Interviewer: The target is the ribosomal processing cysteine protease Prp from Bacillota: MISVAITKRNNQYYSILFDGHAGYDDAGYDIVCSAVSVLVLNTINSIEKFTDDAMTTEFVEEDGHIFTTFPESLSEKSQVLLDAMLLGLEEIQKQYGDEYISLLYKEV

The starting binder is a nanobody: QVQLVESGGGLVRTGGSLRLSCAASGSTSDILSYKWYRQAPGLQREWIATIYLEGPPDYASSVEGRFTGSRENEETVYLYLNNLEPEDTAVYYCEVITFEEAKLYWGQGTQVTVSS

Folding the sequences together gives this model.
Amino acid sequence: MISVAITKRNNQYYSILFDGHAGYDDAGYDIVCSAVSVLVLNTINSIEKFTDDAMTTEFVEEDGHIFTTFPESLSEKSQVLLDAMLLGLEEIQKQYGDEYISLLYKEV
Amino acid sequence: QVQLVESGGGLVRTGGSLRLSCAASGSTSDILSYKWYRQAPGLQREWIATIYLEGPPDYASSVEGRFTGSRENEETVYLYLNNLEPEDTAVYYCEVITFEEAKLYWGQGTQVTVSS
């Protein structure tokens, strides 16, 4: 199962944690892992390319983790990009089921 | 901050069984999942199992059917190693990630040695 944890502070996106694992030999897991990781990475790259918003990203390739934080206010562009990312993640969860992807939301 | 202590390793014969444990302390309410890894001498670290807050564990194909993960509570997980082979000889590590800080925490590992 892939886990995506999303935190908000004062109704603003604060962090995204993608948590997977390498070496799980399951075709459904591989498909979902690839779809989720591309969607998360494309969103991060789009925020970096198209906005001046503050953002930090940490990658741990061996452990399959991506952690991104937004220490400051986000532009409307970034909020739309993150909302679009969530829409895509929710559709992936609907299609493949909770056994492949978990979405965790928390106000911090 | 989270501290992890693995235990339960030792020397067993081929076909033997062990129970490993991972005990977490500190800010444990923030733990997203527990993962088990192993590292044999001269090899890369290998993912073995993930134990979630809810739902069944995931296993690497190399150990599926022989190893069973379980959760005692939010702070303690087990890995049952059954039908051990010499190729299972490694240091076994527990890893957690916390979602508020996204910090990775590892224990020092517990040695498993399987003799013929």

Where do they meet?

Designer: On the target's strands bearing L17, D19, H65 and F67, and the neighbouring loop from G20 to Y24. The nanobody's CDR3 lies against the strands, while framework W47 and CDR2 meet the loop. Numbering is sequential along each chain, with no antibody scheme. Every structure and binding outcome here is a computer prediction, not a measurement.

Interviewer: Take K35Y+E95H+A102L. The binder's K35, in CDR1, forms a salt bridge with target D19 and a hydrogen bond to G20's backbone. In CDR3, E95 sits near the like-charged target D63, and A102 rests against L17 and F67. Does affinity improve?

Designer: No, predicted affinity is far poorer, so the starting design remains the parent. No reliable pose emerges. Tyrosine cannot replace lysine's charge, and leucine may crowd position 102, but the effects cannot be separated.

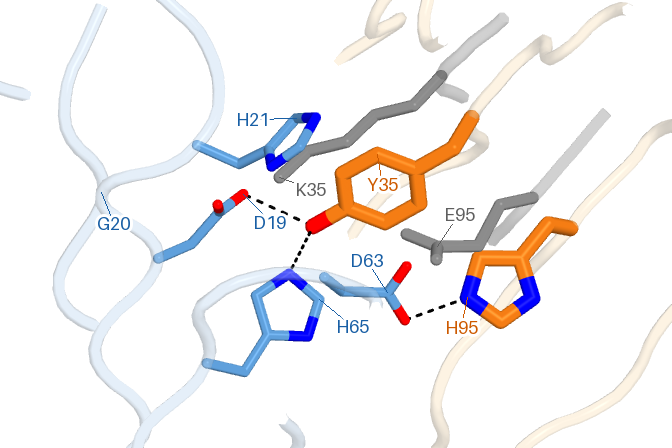
K35Y and E95H near target D19, G20 and D63, with old side chains gray, new ones orange and target residues blue. Here and below, any dashes link polar atoms that lie close in one sampled model; the text counts only contacts that most of the models share.

Interviewer: In D58S+F99G, CDR2's D58 hydrogen-bonds to target Y24 and M1's backbone and touches H21. CDR3's F99 covers target A5, L104 and K106. Does the pair strengthen or weaken the complex?

Designer: It weakens the modelled complex greatly, leaving the pose uncertain. Both mutations shorten contacting side chains, plausibly costing polar anchoring on one side and hydrophobic burial on the other.

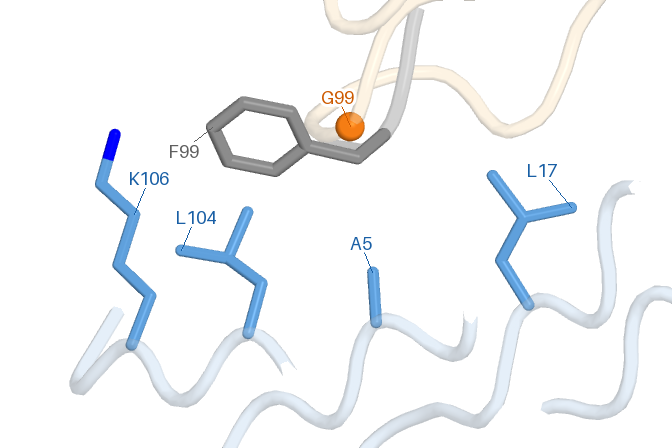
F99G laid onto the parent's pose, beside target A5, L104 and K106.

Interviewer: What about E54Q+E100T+A102G? Neither E54 in CDR2 nor E100 in CDR3 has a steady contact, and A102 meets target L17 and F67. Would this variant lose grip?

Designer: No, its predicted grip tightens, and it becomes the parent. T100 lies against target K106 and V108, and G102's backbone hydrogen-bonds to H65. Q54 still makes no steady contact, and the binder's R45 loses its salt bridge to target D63. Glycine may let the loop settle closer, though shedding negative charge against an acidic target could also help.

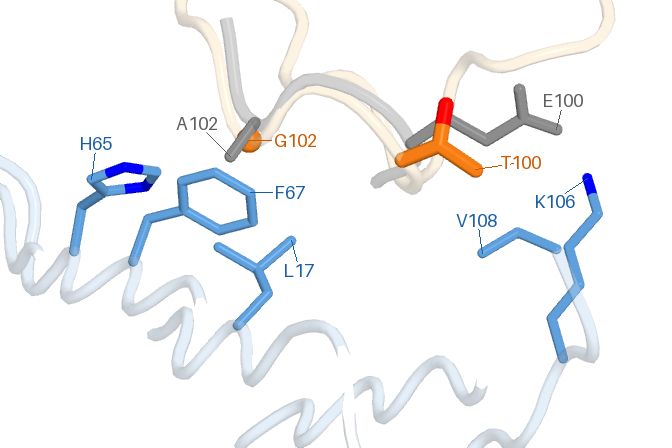
A102G and E100T with target L17, H65, F67, K106 and V108.

Interviewer: In Y59D+I97Y+F99L, CDR2's Y59 grazes target Y24, CDR3's I97 packs against L17, D19 and H65, and F99 spans target A5, T7, L104 and K106. Which way does binding move?

Designer: Sharply downward in the prediction, with no trustworthy pose. Tyrosine may be too bulky for isoleucine's place, although either accompanying mutation could contribute.

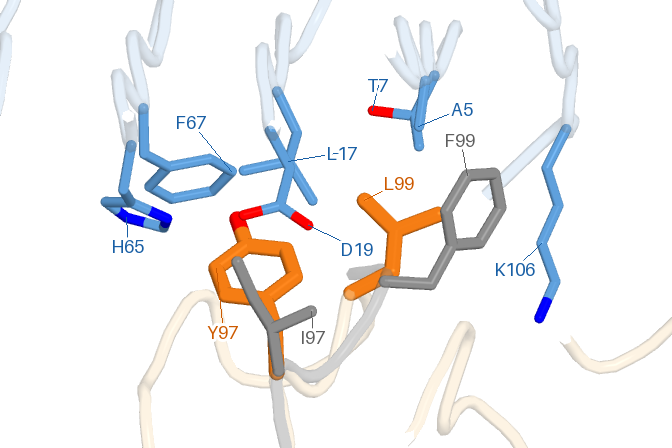
F99L and I97Y laid onto the parent's pose, near target A5, L17, D19 and H65.

Interviewer: Consider Y52G+I97L+T100D. CDR2's Y52 leans on target M1 and hydrogen-bonds to its backbone, I97 contacts L17, D19 and H65, and T100 meets K106 and V108. Is affinity better than the parent's?

Designer: No, computed affinity is much poorer, and the binder finds no dependable placement. Glycine removes the side chain that meets M1, and leucine branches differently from isoleucine, so it may fit less well.

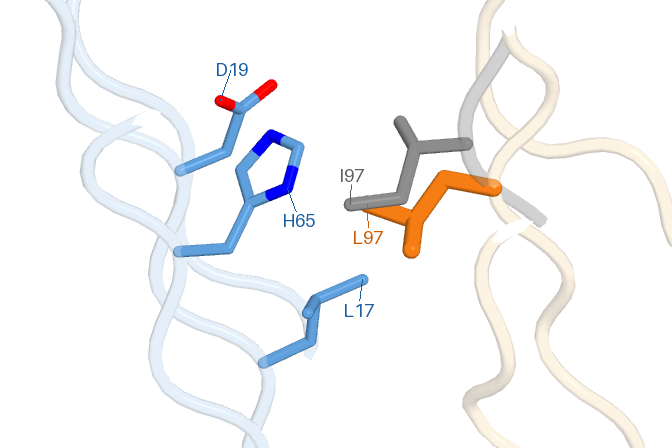
I97L beside target L17, D19 and H65.

Interviewer: With E95H+T100D+G102L, the binder changes E95 near target D63, T100 against K106 and V108, and G102, whose backbone bonds to H65. Stronger complex or weaker?

Designer: Far weaker, the model predicts, and the pose is unresolved. Leucine at 102 may block close backbone approach. However, this variant also shares E95H and T100D with earlier losing variants, so the cause is ambiguous.

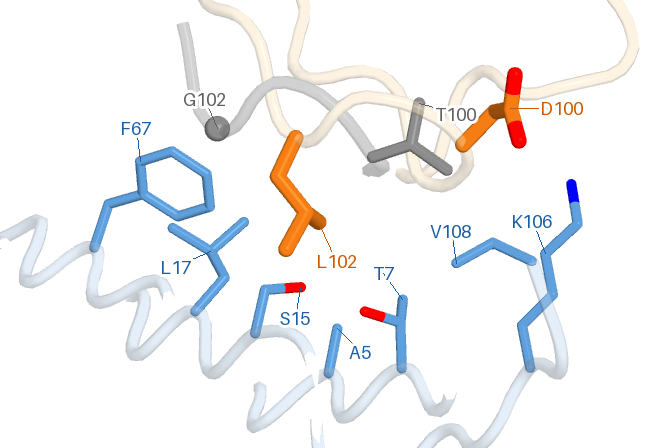
G102L and T100D near target S15, L17, F67 and K106.

Interviewer: Y52S+E95Y+F99L alters the binder's Y52 on target M1, E95 near D63, and F99 on the patch around A5. Would the grip loosen?

Designer: Yes, it is expected to loosen greatly, with no credible pose. Removing a possible repulsion at 95 doesn't save this combination, perhaps because the other mutations give up aromatic packing.

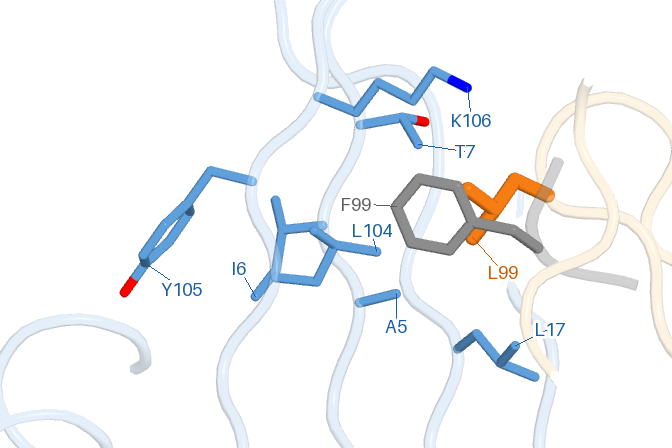
F99L among target A5, T7, L104 and K106.

Interviewer: In K35N+Y52R+E101G, K35 holds target D19 and G20, Y52 holds M1, and CDR3's E101 only brushes F67. What direction does binding take?

Designer: Predicted binding deteriorates. R52 preserves the M1 contacts and G101 still brushes F67, but N35 scarcely reaches D19 and H21. The binder's R45 regains target D63 and its S61 bonds to G23's backbone, while its D58 and I97 lose some packing. The missing lysine salt bridge is a likely cost.

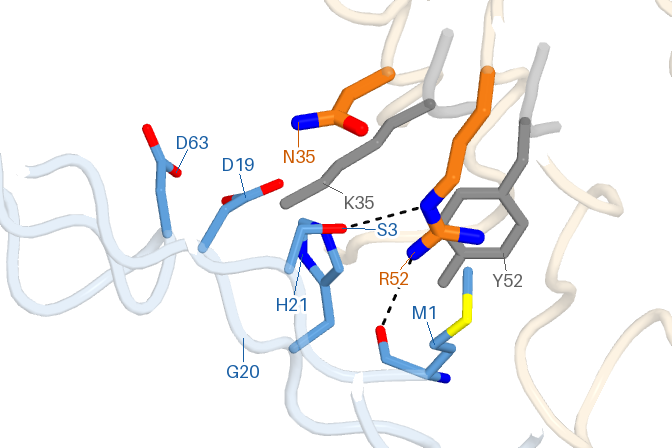
K35N and Y52R with target M1, D19, G20 and H21.

Interviewer: And D30N+I97R? CDR1's D30 lightly touches target K106, while I97 sits on L17, D19 and H65. Does affinity rise?

Designer: No, modelled affinity falls. Yet N30 hydrogen-bonds to K106, and R97 keeps the packing while adding a salt bridge to D19 and a hydrogen bond to H65. The binder's L104 does lose target V60. These contacts hardly explain the decline, though partly burying arginine may cost more than its bonds repay.

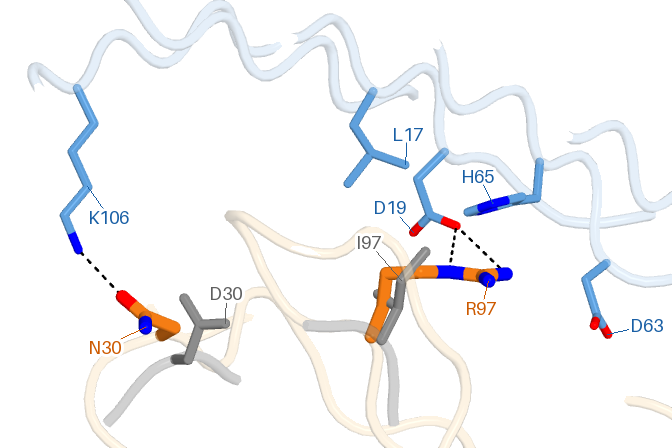
I97R and D30N near target L17, D19, H65 and K106.

Interviewer: D58R+F99L replaces the binder's D58, which engages target M1, H21 and Y24, and F99, which covers target A5, T7, L104 and K106. What happens to the complex?

Designer: It is predicted to weaken severely. R58 only skims target M1, Y29 and E99, and the binder's L99 retains just target L104. The binder's T100 picks up Y14, but its K35 and T50 lose hydrogen bonds to G20 and H21. Long, positive arginine probably disturbs the fit against that loop.

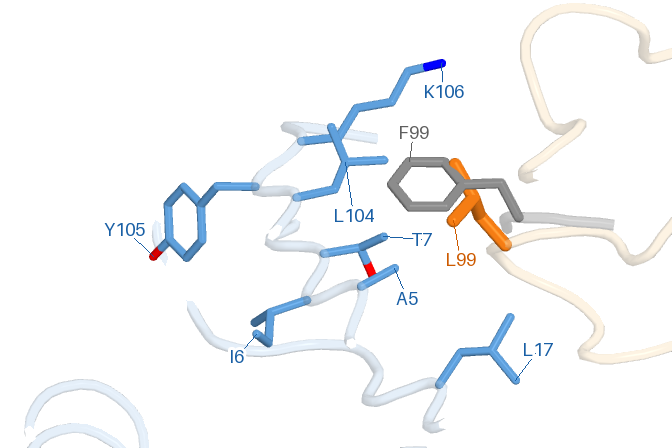
F99L near target A5, T7, L104 and K106.

Interviewer: T100G+E101K+G102K changes a stretch of CDR3, where T100 meets target K106 and V108, E101 grazes F67, and G102 bonds to H65. Would it lose grip?

Designer: Yes, the predicted loss is large, and no pose is convincing. Added positive charge isn't enough here. As with leucine, a big side chain at 102 may keep the loop off the strands.

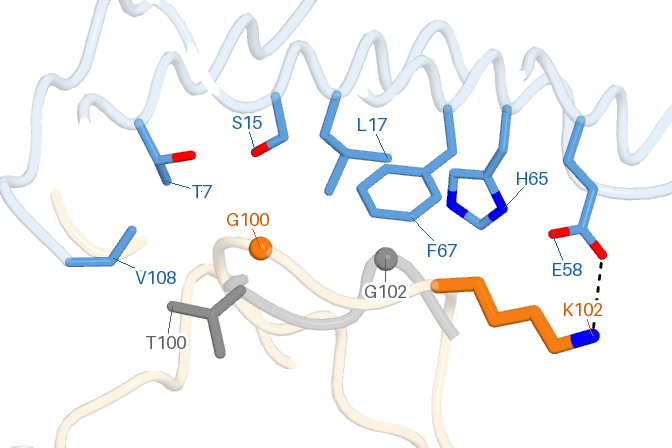
G102K and T100G near target L17, H65, F67 and V108.

Interviewer: In D58E+L104Y, the binder's D58 contacts target M1, H21 and Y24, and its own L104, in CDR3, rests on target V60. Is binding up or down?

Designer: Down, by prediction. E58 hydrogen-bonds to M1's backbone and H21, but no longer to Y24. Y104 bonds to D19 and H65 and lies against D63. The longer acid may fit the loop less well, though the contacts don't settle it.

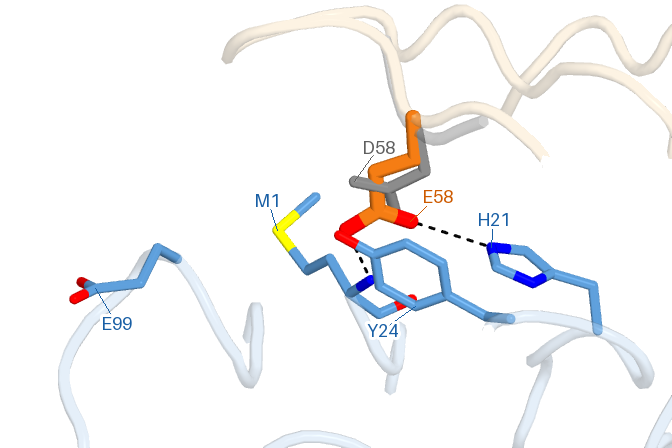
D58E with target M1, H21 and Y24.

Interviewer: Take L32E+K35H+Y59M. CDR1's L32 lightly touches target S3, L17 and L104, K35 pairs with D19 and bonds to G20, and Y59 grazes Y24. Any better affinity?

Designer: No, expected affinity is far poorer. E32 hydrogen-bonds to S3 and M59 still grazes Y24. H35 keeps a hydrogen bond to D19, but the salt bridge and G20 bond disappear. Trading a positive charge away while adding an acid near D19 probably hurts.

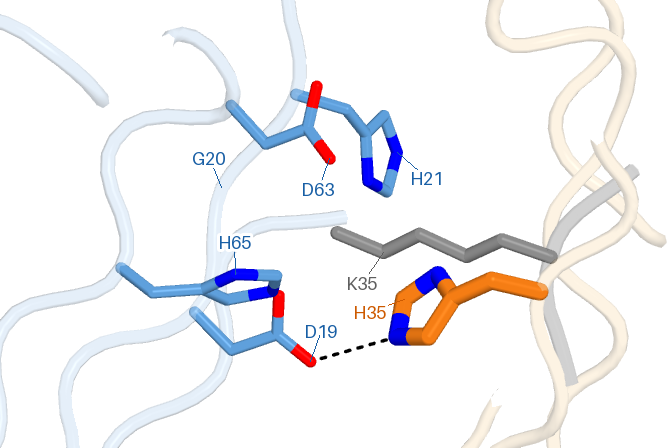
K35H beside target D19, G20 and H21.

Interviewer: For F99I+L104R, the binder's F99 spans target A5, T7, L104 and K106, and the binder's L104 touches target V60. Does this strengthen or weaken the complex?

Designer: It strengthens the modelled complex, and this variant becomes the parent. I99 keeps target A5 and L104, while R104 forms a salt bridge with D63. The binder's E95 is no longer close to D63, and its L32 now packs against S3. Giving D63 a complementary charge is a plausible reason, though isoleucine may contribute too.

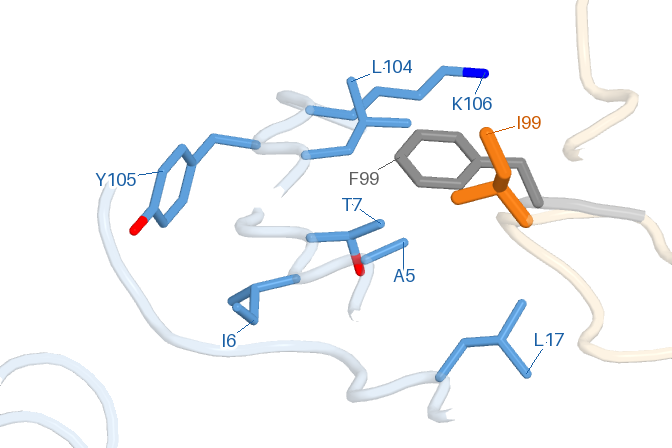
F99I near target A5, T7, L104 and K106.

Interviewer: In D58W+I99V+T100N, D58 hydrogen-bonds to target M1, H21 and Y24, I99 rests on target A5 and L104, and T100 now just brushes S15, F67, K106 and V108. Would the grip slacken?

Designer: Yes, by a wide predicted margin. W58 spreads over target M1, Y24, Y29, E99 and Y100 and bonds to E99's backbone, but aspartate's hydrogen bonds vanish, and the binder's W47 loses G23. V99 keeps only A5, and N100 touches little. The extra bulk apparently cannot replace a precise polar fit.

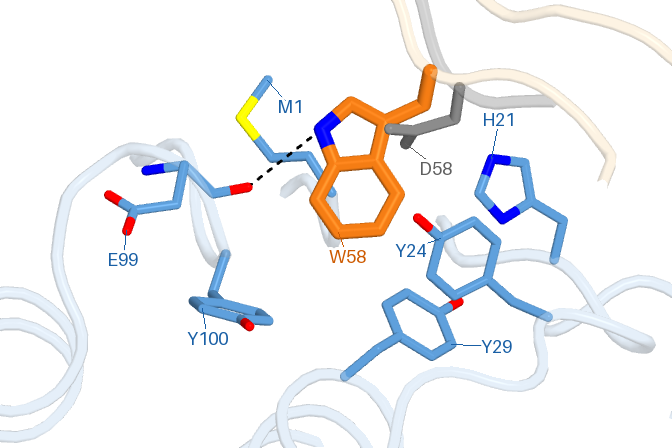
D58W among target M1, H21, Y24, Y29, E99 and Y100.

Interviewer: I99F+T100E changes the binder's I99, on target A5 and L104, and T100, lightly touching K106 and its neighbours. Which way does binding go?

Designer: Downward in the model. F99 regains target T7 and K106, and E100 meets V108 and forms a salt bridge with K106. The binder's T50 packs against H21, but its D30 loses the salt bridge it has with K106 in the parent. The new pairing may merely displace an existing one.

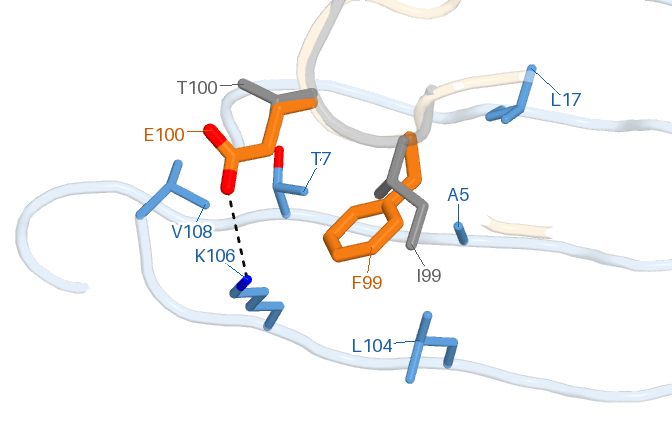
I99F and T100E with target A5, T7, L104, K106 and V108.

Interviewer: Which design comes out best overall?

Designer: The one carrying E54Q+E100T+A102G and F99I+L104R. It has a confidently modelled interface and is predicted to bind far better than the start: QVQLVESGGGLVRTGGSLRLSCAASGSTSDILSYKWYRQAPGLQREWIATIYLQGPPDYASSVEGRFTGSRENEETVYLYLNNLEPEDTAVYYCEVITITEGKRYWGQGTQVTVSS

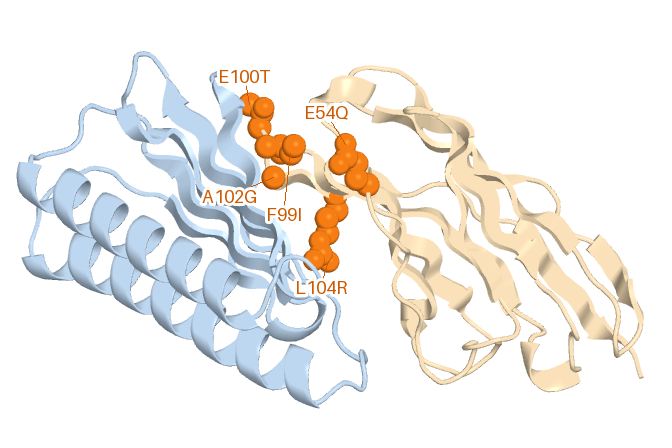
The final complex, with target pale blue, binder pale orange and side chains differing from the start as orange spheres.

Interviewer: So what does this target want from a binder?

Designer: Mutations always come in groups here, so individual preferences are inferences. The predictions favor well-placed complementary charges: binder K35 for target D19, R104 for D63, and D30 for K106. At the target's M1 and H21 to Y24, they favor the binder's short, acidic D58, hydrogen-bonding T50 and aromatic W47 and Y52. Over the strands, they favor branched hydrophobic isoleucines at binder 97 and 99, threonine at 100 and glycine at 102.

They disfavor replacing K35 or D58, shrinking Y52, putting bulk at 97 or 102, leucine at 99 and acids at 100. Additional contacts alone don't secure better predicted binding, especially when they displace existing ones.